Side-chain swaps in a nanobody modeled against a Bacillaceae helix-turn-helix protein

The target is a helix-turn-helix domain-containing protein from Bacillaceae, possibly a single domain of it.

Target sequence: MEIGPLIKLHRIKQSMTQEDLAAGIVSESYLSKIENQKTDASPEVIALLCERLGIQLNAENEDMIKEKAEEWLRFFMMRIVEKNGTQSTKN

Starting nanobody, numbered sequentially along the chain: EVQLVESGGGLVQTGDSLRLSCAASGSDVSSLARAWFRQAPGKQRELVARVSPNGYTGYADFAKVRFTISRDTAKQTVYLQMSSLRPEDTAVYYCAVFGLIDWYWGQGTQVTVSS

A model of the two together, with the target as the first chain:
Amino acid sequence: MEIGPLIKLHRIKQSMTQEDLAAGIVSESYLSKIENQKTDASPEVIALLCERLGIQLNAENEDMIKEKAEEWLRFFMMRIVEKNGTQSTKN
Amino acid sequence: EVQLVESGGGLVQTGDSLRLSCAASGSDVSSLARAWFRQAPGKQRELVARVSPNGYTGYADFAKVRFTISRDTAKQTVYLQMSSLRPEDTAVYYCAVFGLIDWYWGQGTQVTVSS
Repeated sequence: MEIGPLIKLHRIKQSMTQEDLAAGIVSESYLSKIENQKTDASPEVIALLCERLGIQLNAENEDMIKEKAEEWLRFFMMRIVEKNGTQSTKN
Repeated sequence: EVQLVESGGGLVQTGDSLRLSCAASGSDVSSLARAWFRQAPGKQRELVARVSPNGYTGYADFAKVRFTISRDTAKQTVYLQMSSLRPEDTAVYYCAVFGLIDWYWGQGTQVTVSS
């Protein structure tokens, strides 16, 4: 999972608006572009956003955090498929 | 494994103040986001307030004026100062810590506000 979508996932799971996360770091519109992979943010901006979210991206846990986020998205997508009645594809 | 212990709940009257506490043990949570949620009977659990590891706070609209979240210097305990309590604030209040990708919940403490 790329860093922008990861930031978005953490923000949503922590019940933060884009305004809440962006305040004093970037504009809301720029954060939206970061989250949707429409721009590349500098390492400094990424670090400030991660600090506010409590994401500890370091060599020891970066891969684990990304792996857990991808597992959650797979589980979440499976639940959406089951809920929305595309279950005929399961059998 | 982190353990979260809420305290400070109880029965109070409309207009009262109450301070909830949540101590974390079993793990160092000083670098993790902390929050309070609440759940009234028949309703979904909802955010009340959150605090980032560096002290940045956020509040639900209903809480912005009346409630204050804080962390102590040890960063293993968070507080929710509730003022001007109303009957609609009656709920189980849960403290939470944000782990790698999701919230980890305490057992909750009951707050009941009588008219």

Nothing here is measured: all structures and effects on binding are computed predictions.

Asn54Asp, in the binder's CDR2, is called far better for predicted binding. The starting design has no reliable pose, whereas Asp54 lies against the target's helical Glu51 and Arg52 and forms a salt bridge with the arginine. The swap adds a negative charge with little change in shape, so this pairing probably anchors the loop. The mutant becomes the parent, the design on which further swaps are made.

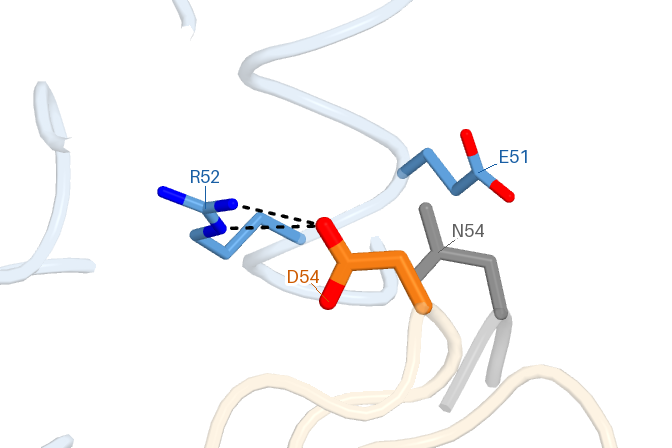
Asn54Asp beside target Glu51 and Arg52, with the old side chain gray, the new one orange and target residues blue. The close-ups each come from a single predicted structure, whose polar contacts are dashed; the discussion ignores those that don't recur across predictions.

The Ala33Tyr/Ser52Asn mutant shows greatly reduced predicted binding. In the parent, Ala33 of CDR1 grazes target Gln14 and Leu53, while Ser52 of CDR2 rests on target Arg52 and hydrogen-bonds to its backbone. The mutant cannot be placed with confidence. Either larger side chain may crowd the interface, and the parent is kept.

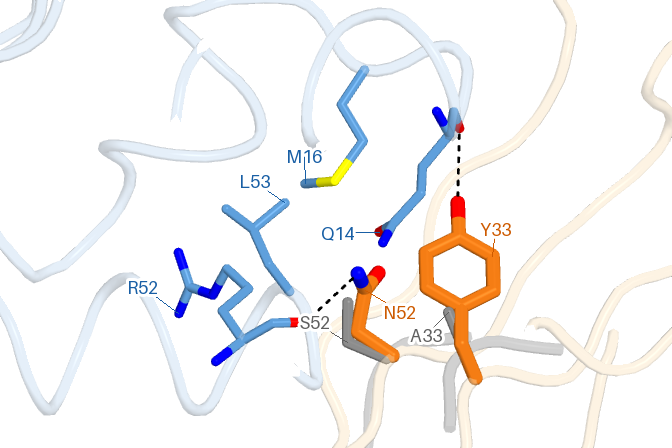
Ser52Asn and Ala33Tyr with target Gln14, Met16, Arg52 and Leu53.

With Pro53Asp, Tyr56Asp and Trp103Gln on the binder, predicted affinity falls far below the parent's. Pro53 had touched target Arg52 and Gly54, and Tyr56 had covered Asp20, Ala23 and Arg52, hydrogen-bonding to Asp20. In CDR3, Trp103 had met Gln14 and bonded to the Lys13 backbone. No dependable pose remains, perhaps because the rings are lost and new acids approach the target's Asp20 and Glu51.

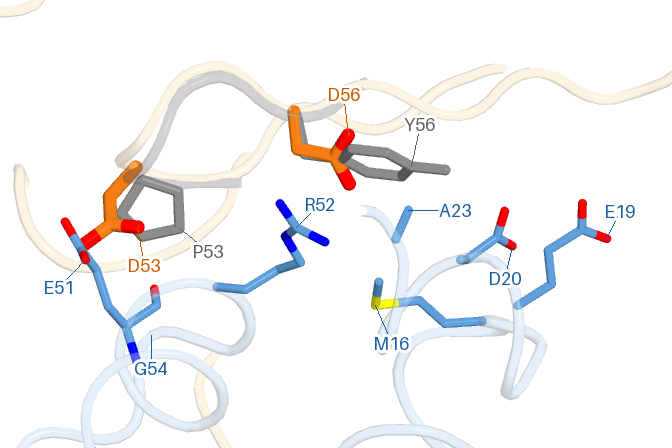
Tyr56Asp and Pro53Asp laid onto the parent's pose, near target Asp20, Ala23, Glu51 and Arg52.

When Arg50His, Phe98Tyr and Ile101Met are modeled, the complex is destabilized. His50 in CDR2 keeps the contact with target Met16. In CDR3, Tyr98 adds a hydrogen bond to target His10, and Met101 adds packing and a backbone hydrogen bond with Lys13. However, binder Leu100 loses its backbone bond to His10 and Asp102 stops packing on Lys13. The new bonds may simply displace old interactions, and the swaps are dropped.

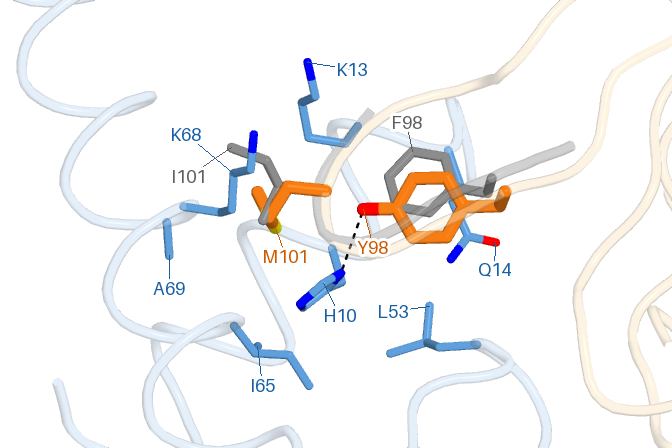
Ile101Met and Phe98Tyr with target His10, Lys13, Gln14, Lys68 and Ala69.

Ser31Arg, Ile101Gly and Asp102Thr together are called far worse for predicted binding. In the parent, Ser31 of CDR1 touches target Gln56, Ile101 sits against His10, Lys68 and Ala69, and Asp102 pairs with Lys13. The mutant has no trustworthy pose. It gives up both hydrophobic bulk and an acid beside the target's lysines, and either loss could matter.

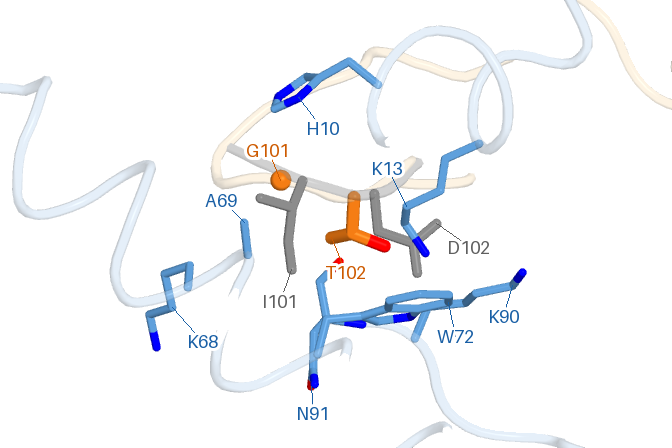
Ile101Gly and Asp102Thr laid onto the parent's pose, near target His10, Lys13, Lys68 and Ala69.

The Phe98Gly mutant shows sharply reduced predicted binding. The phenyl ring had lain across target His10, Lys13 and Gln14, and glycine makes no lasting contact. Binder Pro53 and Asp102 also lose their packing on Arg52 and Lys13, respectively, suggesting that the ring helps seat the wider interface.

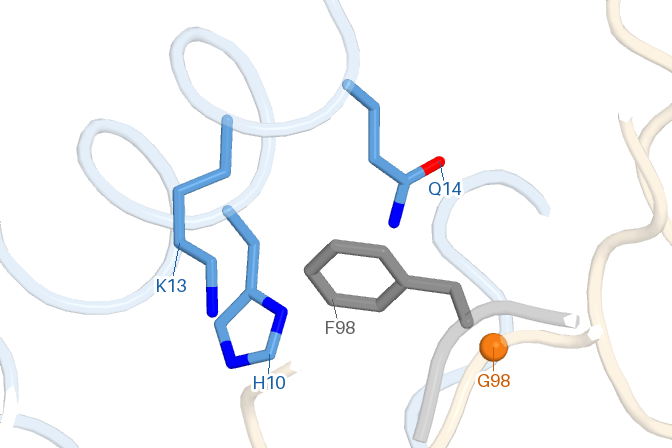
Phe98Gly with target His10, Lys13 and Gln14.

With Pro53Val and Asp102Asn on the binder, predicted affinity drops steeply, and no convincing pose is found. Valine removes the proline's backbone constraint beside target Arg52 and Gly54, while asparagine lacks the charge for a salt bridge with Lys13. The two effects cannot be separated.

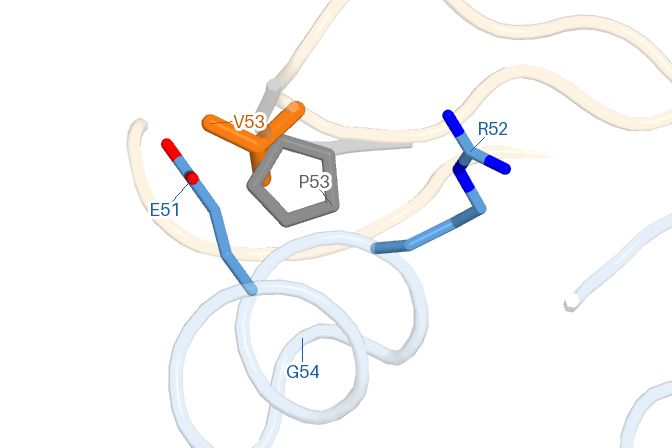
Pro53Val with target Glu51, Arg52 and Gly54.

When Phe98Met is modeled, the complex is destabilized, though less than with glycine. Methionine reaches the same target residues, His10, Lys13 and Gln14, so the contacts alone do not explain the loss. A flat, rigid ring may fit this helix face better than a flexible chain, and Phe98 stays.

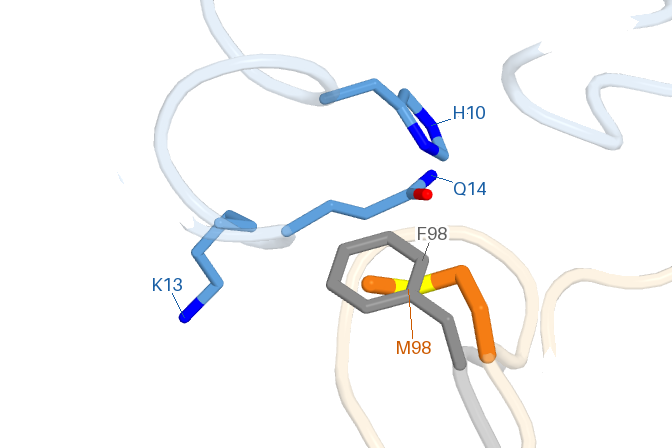
Phe98Met with target His10, Lys13 and Gln14.

Ala33Val with Asp102Glu is called better for predicted binding. Val33 presses against target Gln14 and Leu53, which alanine only brushed, and Glu102 keeps the Lys13 salt bridge without the accompanying packing. Binder Pro53 shifts from target Arg52 to Glu51, and the hydrogen bonds from Tyr56 to Asp20 and from Leu100 to His10 are lost. A snugger fit at position 33 is a plausible cause, but neither swap is isolated. Both pass into the new parent.

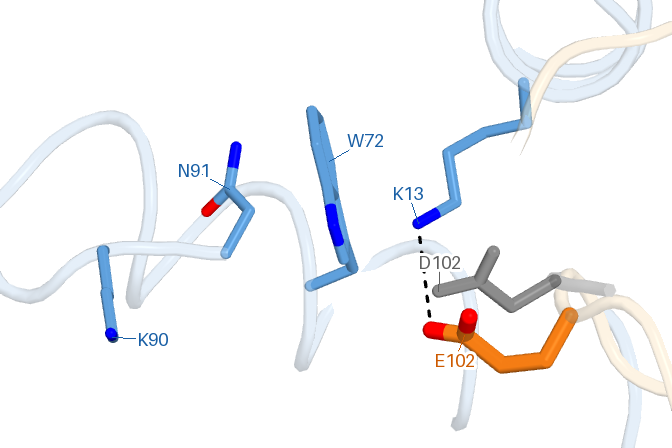
Asp102Glu with target Lys13 and Trp72.

The Arg50His/Leu100Val mutant shows much weaker predicted binding. In this parent, Arg50 lies on target Met16 and forms a salt bridge with Asp20, while Leu100 reaches Met64. Histidine is shorter and mostly uncharged, and valine also has less reach. Either could explain why the pose becomes uncertain.

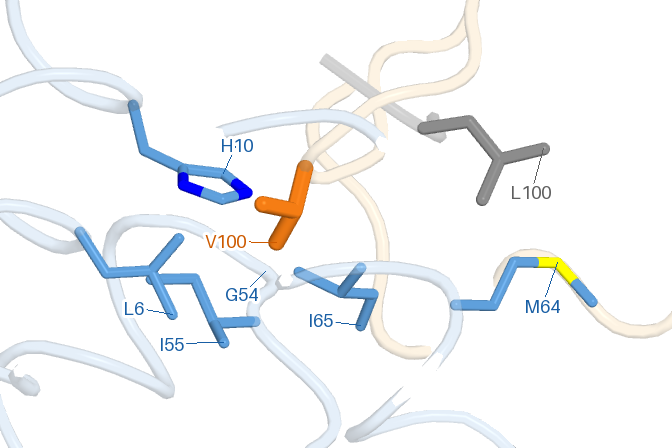
Leu100Val laid onto the parent's pose, near target His10, Met64 and Ile65.

With Leu32Met and Ile101Leu on the binder, predicted affinity roughly matches the parent's. Met32 in CDR1 gives up faint contacts with target Gly54 and Gln56. Leu101 retains Leu9, His10 and Ala69 but loses Lys13 and Lys68. Binder Tyr56 regains its bond to Asp20, while Phe98 leaves His10 and Trp103 loses its bond to the Lys13 backbone. These changes appear to balance, and the parent is retained.

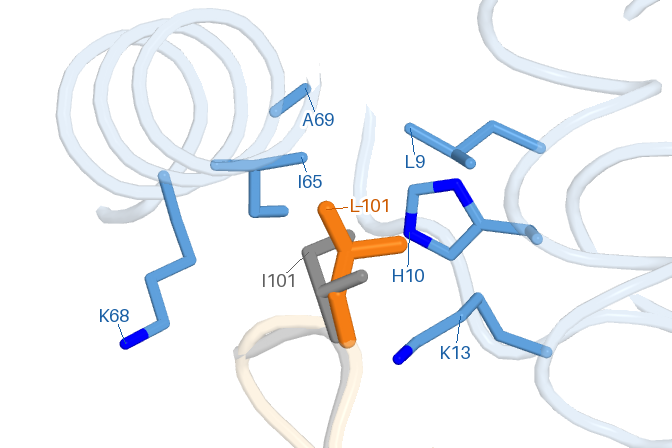
Ile101Leu with target Leu9, His10, Lys13, Lys68 and Ala69.

When Asp54Asn and Glu102Val are modeled, the complex is strongly destabilized and has no credible pose. The swaps remove the acids paired with target Arg52 and Lys13. The result agrees with that of the starting design, which also has Asn54, although Val102 may contribute.

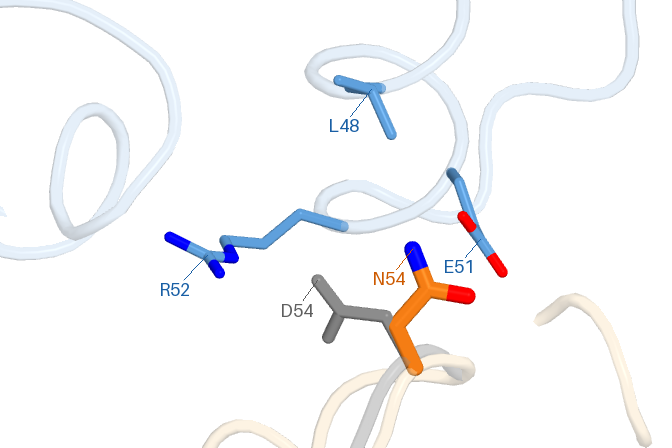
Asp54Asn laid onto the parent's pose, near target Glu51 and Arg52.

Tyr56Arg is called far worse for predicted binding. The tyrosine had spread over target Asp20, Ala23 and Arg52, and without it the binder is not reliably placed. Arginine might have paired with Asp20, but it lacks the aromatic ring and brings a positive charge near Arg52, which may account for the loss.

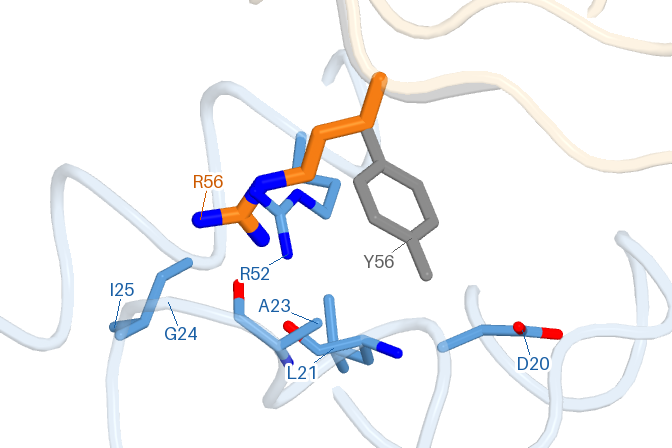
Tyr56Arg laid onto the parent's pose, near target Asp20, Ala23 and Arg52.

The Gly99Ile mutant shows essentially unchanged predicted binding. Neither residue at this CDR3 position holds a steady contact with the target. Its neighbors adjust: Leu100 gains target Ile65, and Ile101 gains Trp72 while losing Leu9, Lys13 and Ala69. The exchange appears even, and the swap is not adopted here.

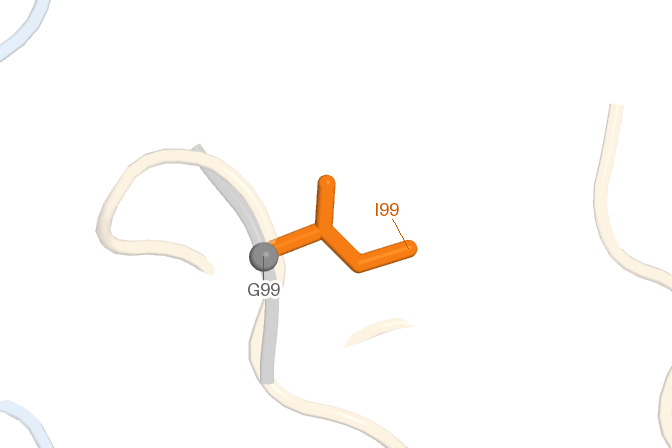
Gly99Ile, with no target residue close enough to be drawn.

With Ser31Asn and Leu32Tyr on the binder, predicted affinity stays about level with the parent's. Asn31 touches target Gln56 as serine did, and Tyr32 only skims it. This part of CDR1 meets a target loop lightly and seems to tolerate some variation. The parent is unchanged.

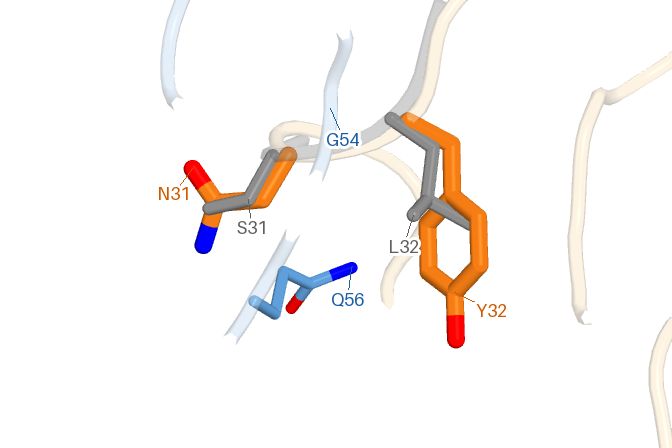
Ser31Asn and Leu32Tyr with target Gly54 and Gln56.

When Arg50Asp, Asp54Leu and Tyr56Leu are modeled, the complex is severely destabilized, with no well-defined pose. The swaps reverse the charge facing target Asp20, remove the partner of Arg52 and replace the ring that spans both. Lost charge complementarity is a likely cause, though no single swap can be blamed.

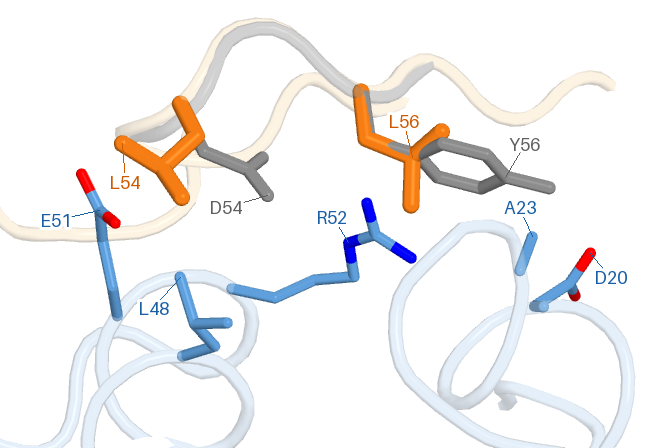
Asp54Leu and Tyr56Leu laid onto the parent's pose, near target Asp20, Ala23, Glu51 and Arg52.

Leu32Tyr, Gly99Ile and Ile101Phe together are called better for predicted binding. Phe101 keeps the isoleucine's contacts with target Leu9, His10, Lys13, Lys68 and Ala69 and extends to Trp72. Tyr32 settles on Gln56, while Ile99 stays off the target. Binder Leu100 gains Asn61 and Ile65, and Tyr56 recovers its bond to Asp20, but Val33 leaves Gln14 and Trp103 loses its bond to the Lys13 backbone. The other two swaps appeared earlier in neutral mutants, so fuller packing by Phe101 is the likeliest cause, although it is not tested alone. All three enter the new parent.

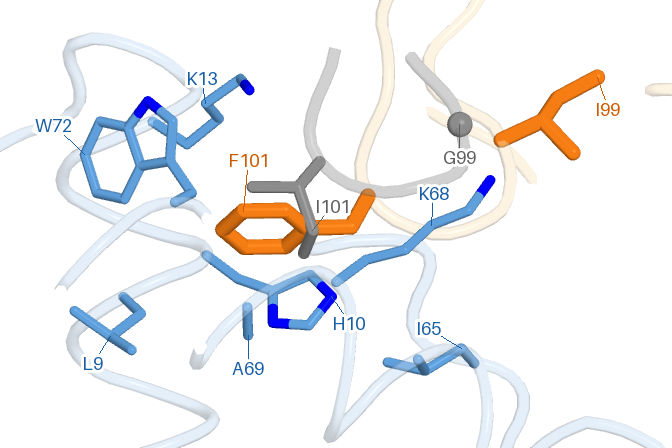
Ile101Phe and Gly99Ile with target Leu9, His10, Lys13, Lys68, Ala69 and Trp72.

The Ser31Arg/Tyr56Phe/Phe98Val mutant shows greatly reduced predicted binding, and it docks differently. Arg31 trades target Gln56 for Asp40, Ala41 and Ser42, forming a salt bridge with Asp40. Phe56, lacking the hydroxyl that bonded to Asp20, moves to Gly24, Ile25 and Val26. Val98 leaves Lys13 and Gln14 for Glu44 and Trp72. The new contacts apparently do not compensate for the original site, and the parent stands.

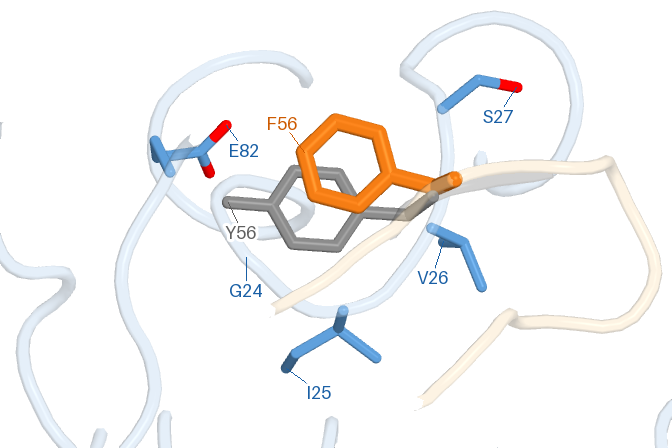
Tyr56Phe with the old binder laid onto the new pose, near target Gly24, Ile25 and Val26.

The best design overall carries Leu32Tyr, Ala33Val, Asn54Asp, Gly99Ile, Ile101Phe and Asp102Glu. It has a confidently modeled interface and is predicted to bind far better than the starting nanobody.

Final sequence: EVQLVESGGGLVQTGDSLRLSCAASGSDVSSYVRAWFRQAPGKQRELVARVSPDGYTGYADFAKVRFTISRDTAKQTVYLQMSSLRPEDTAVYYCAVFILFEWYWGQGTQVTVSS

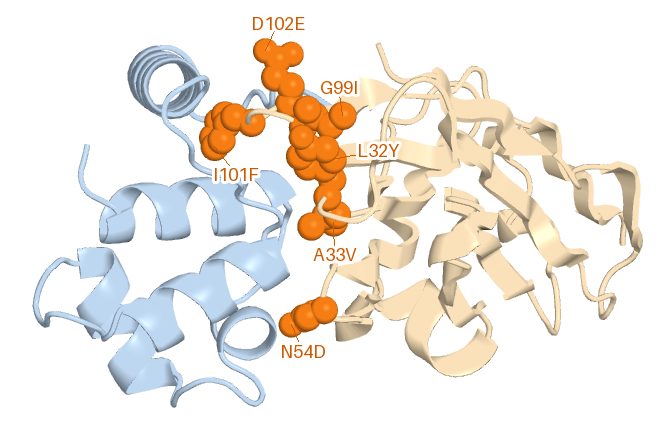
The whole final complex, with the target pale blue, the binder pale orange and side chains that differ from the start as orange spheres.

The predictions favor an interface carried by CDR2 and CDR3. In CDR2, the clearest preferences are an acid at position 54 to pair with target Arg52, and tyrosine at 56 to cover Asp20, Ala23 and Arg52. Arg50 pairs with target Asp20, while Ser52 and Pro53 fit closely around Glu51, Arg52 and Gly54. These three binder residues are changed only alongside others, so their individual value is less certain.

In CDR3, the models favor phenylalanine at 98 against target Lys13 and Gln14, leucine at 100 near Ile65, and a large hydrophobe at 101, phenylalanine in the best design, among the helical residues from Leu9 to Lys13 and Lys68 to Trp72. Position 102 appears to suit an acid, which pairs with Lys13 in earlier parents and Lys68 in the final model, and Trp103 rests on Gln14. A modest hydrophobe at binder position 33 suits target Leu53, while positions 32 and 99 are more permissive.

The predictions argue against neutralizing either acid, putting a positive charge at 56, or replacing the ring at 98 with a small or flexible residue. Bulky swaps at 33 and 52 and arginine at 31 also warrant caution, though these are seen only in combination.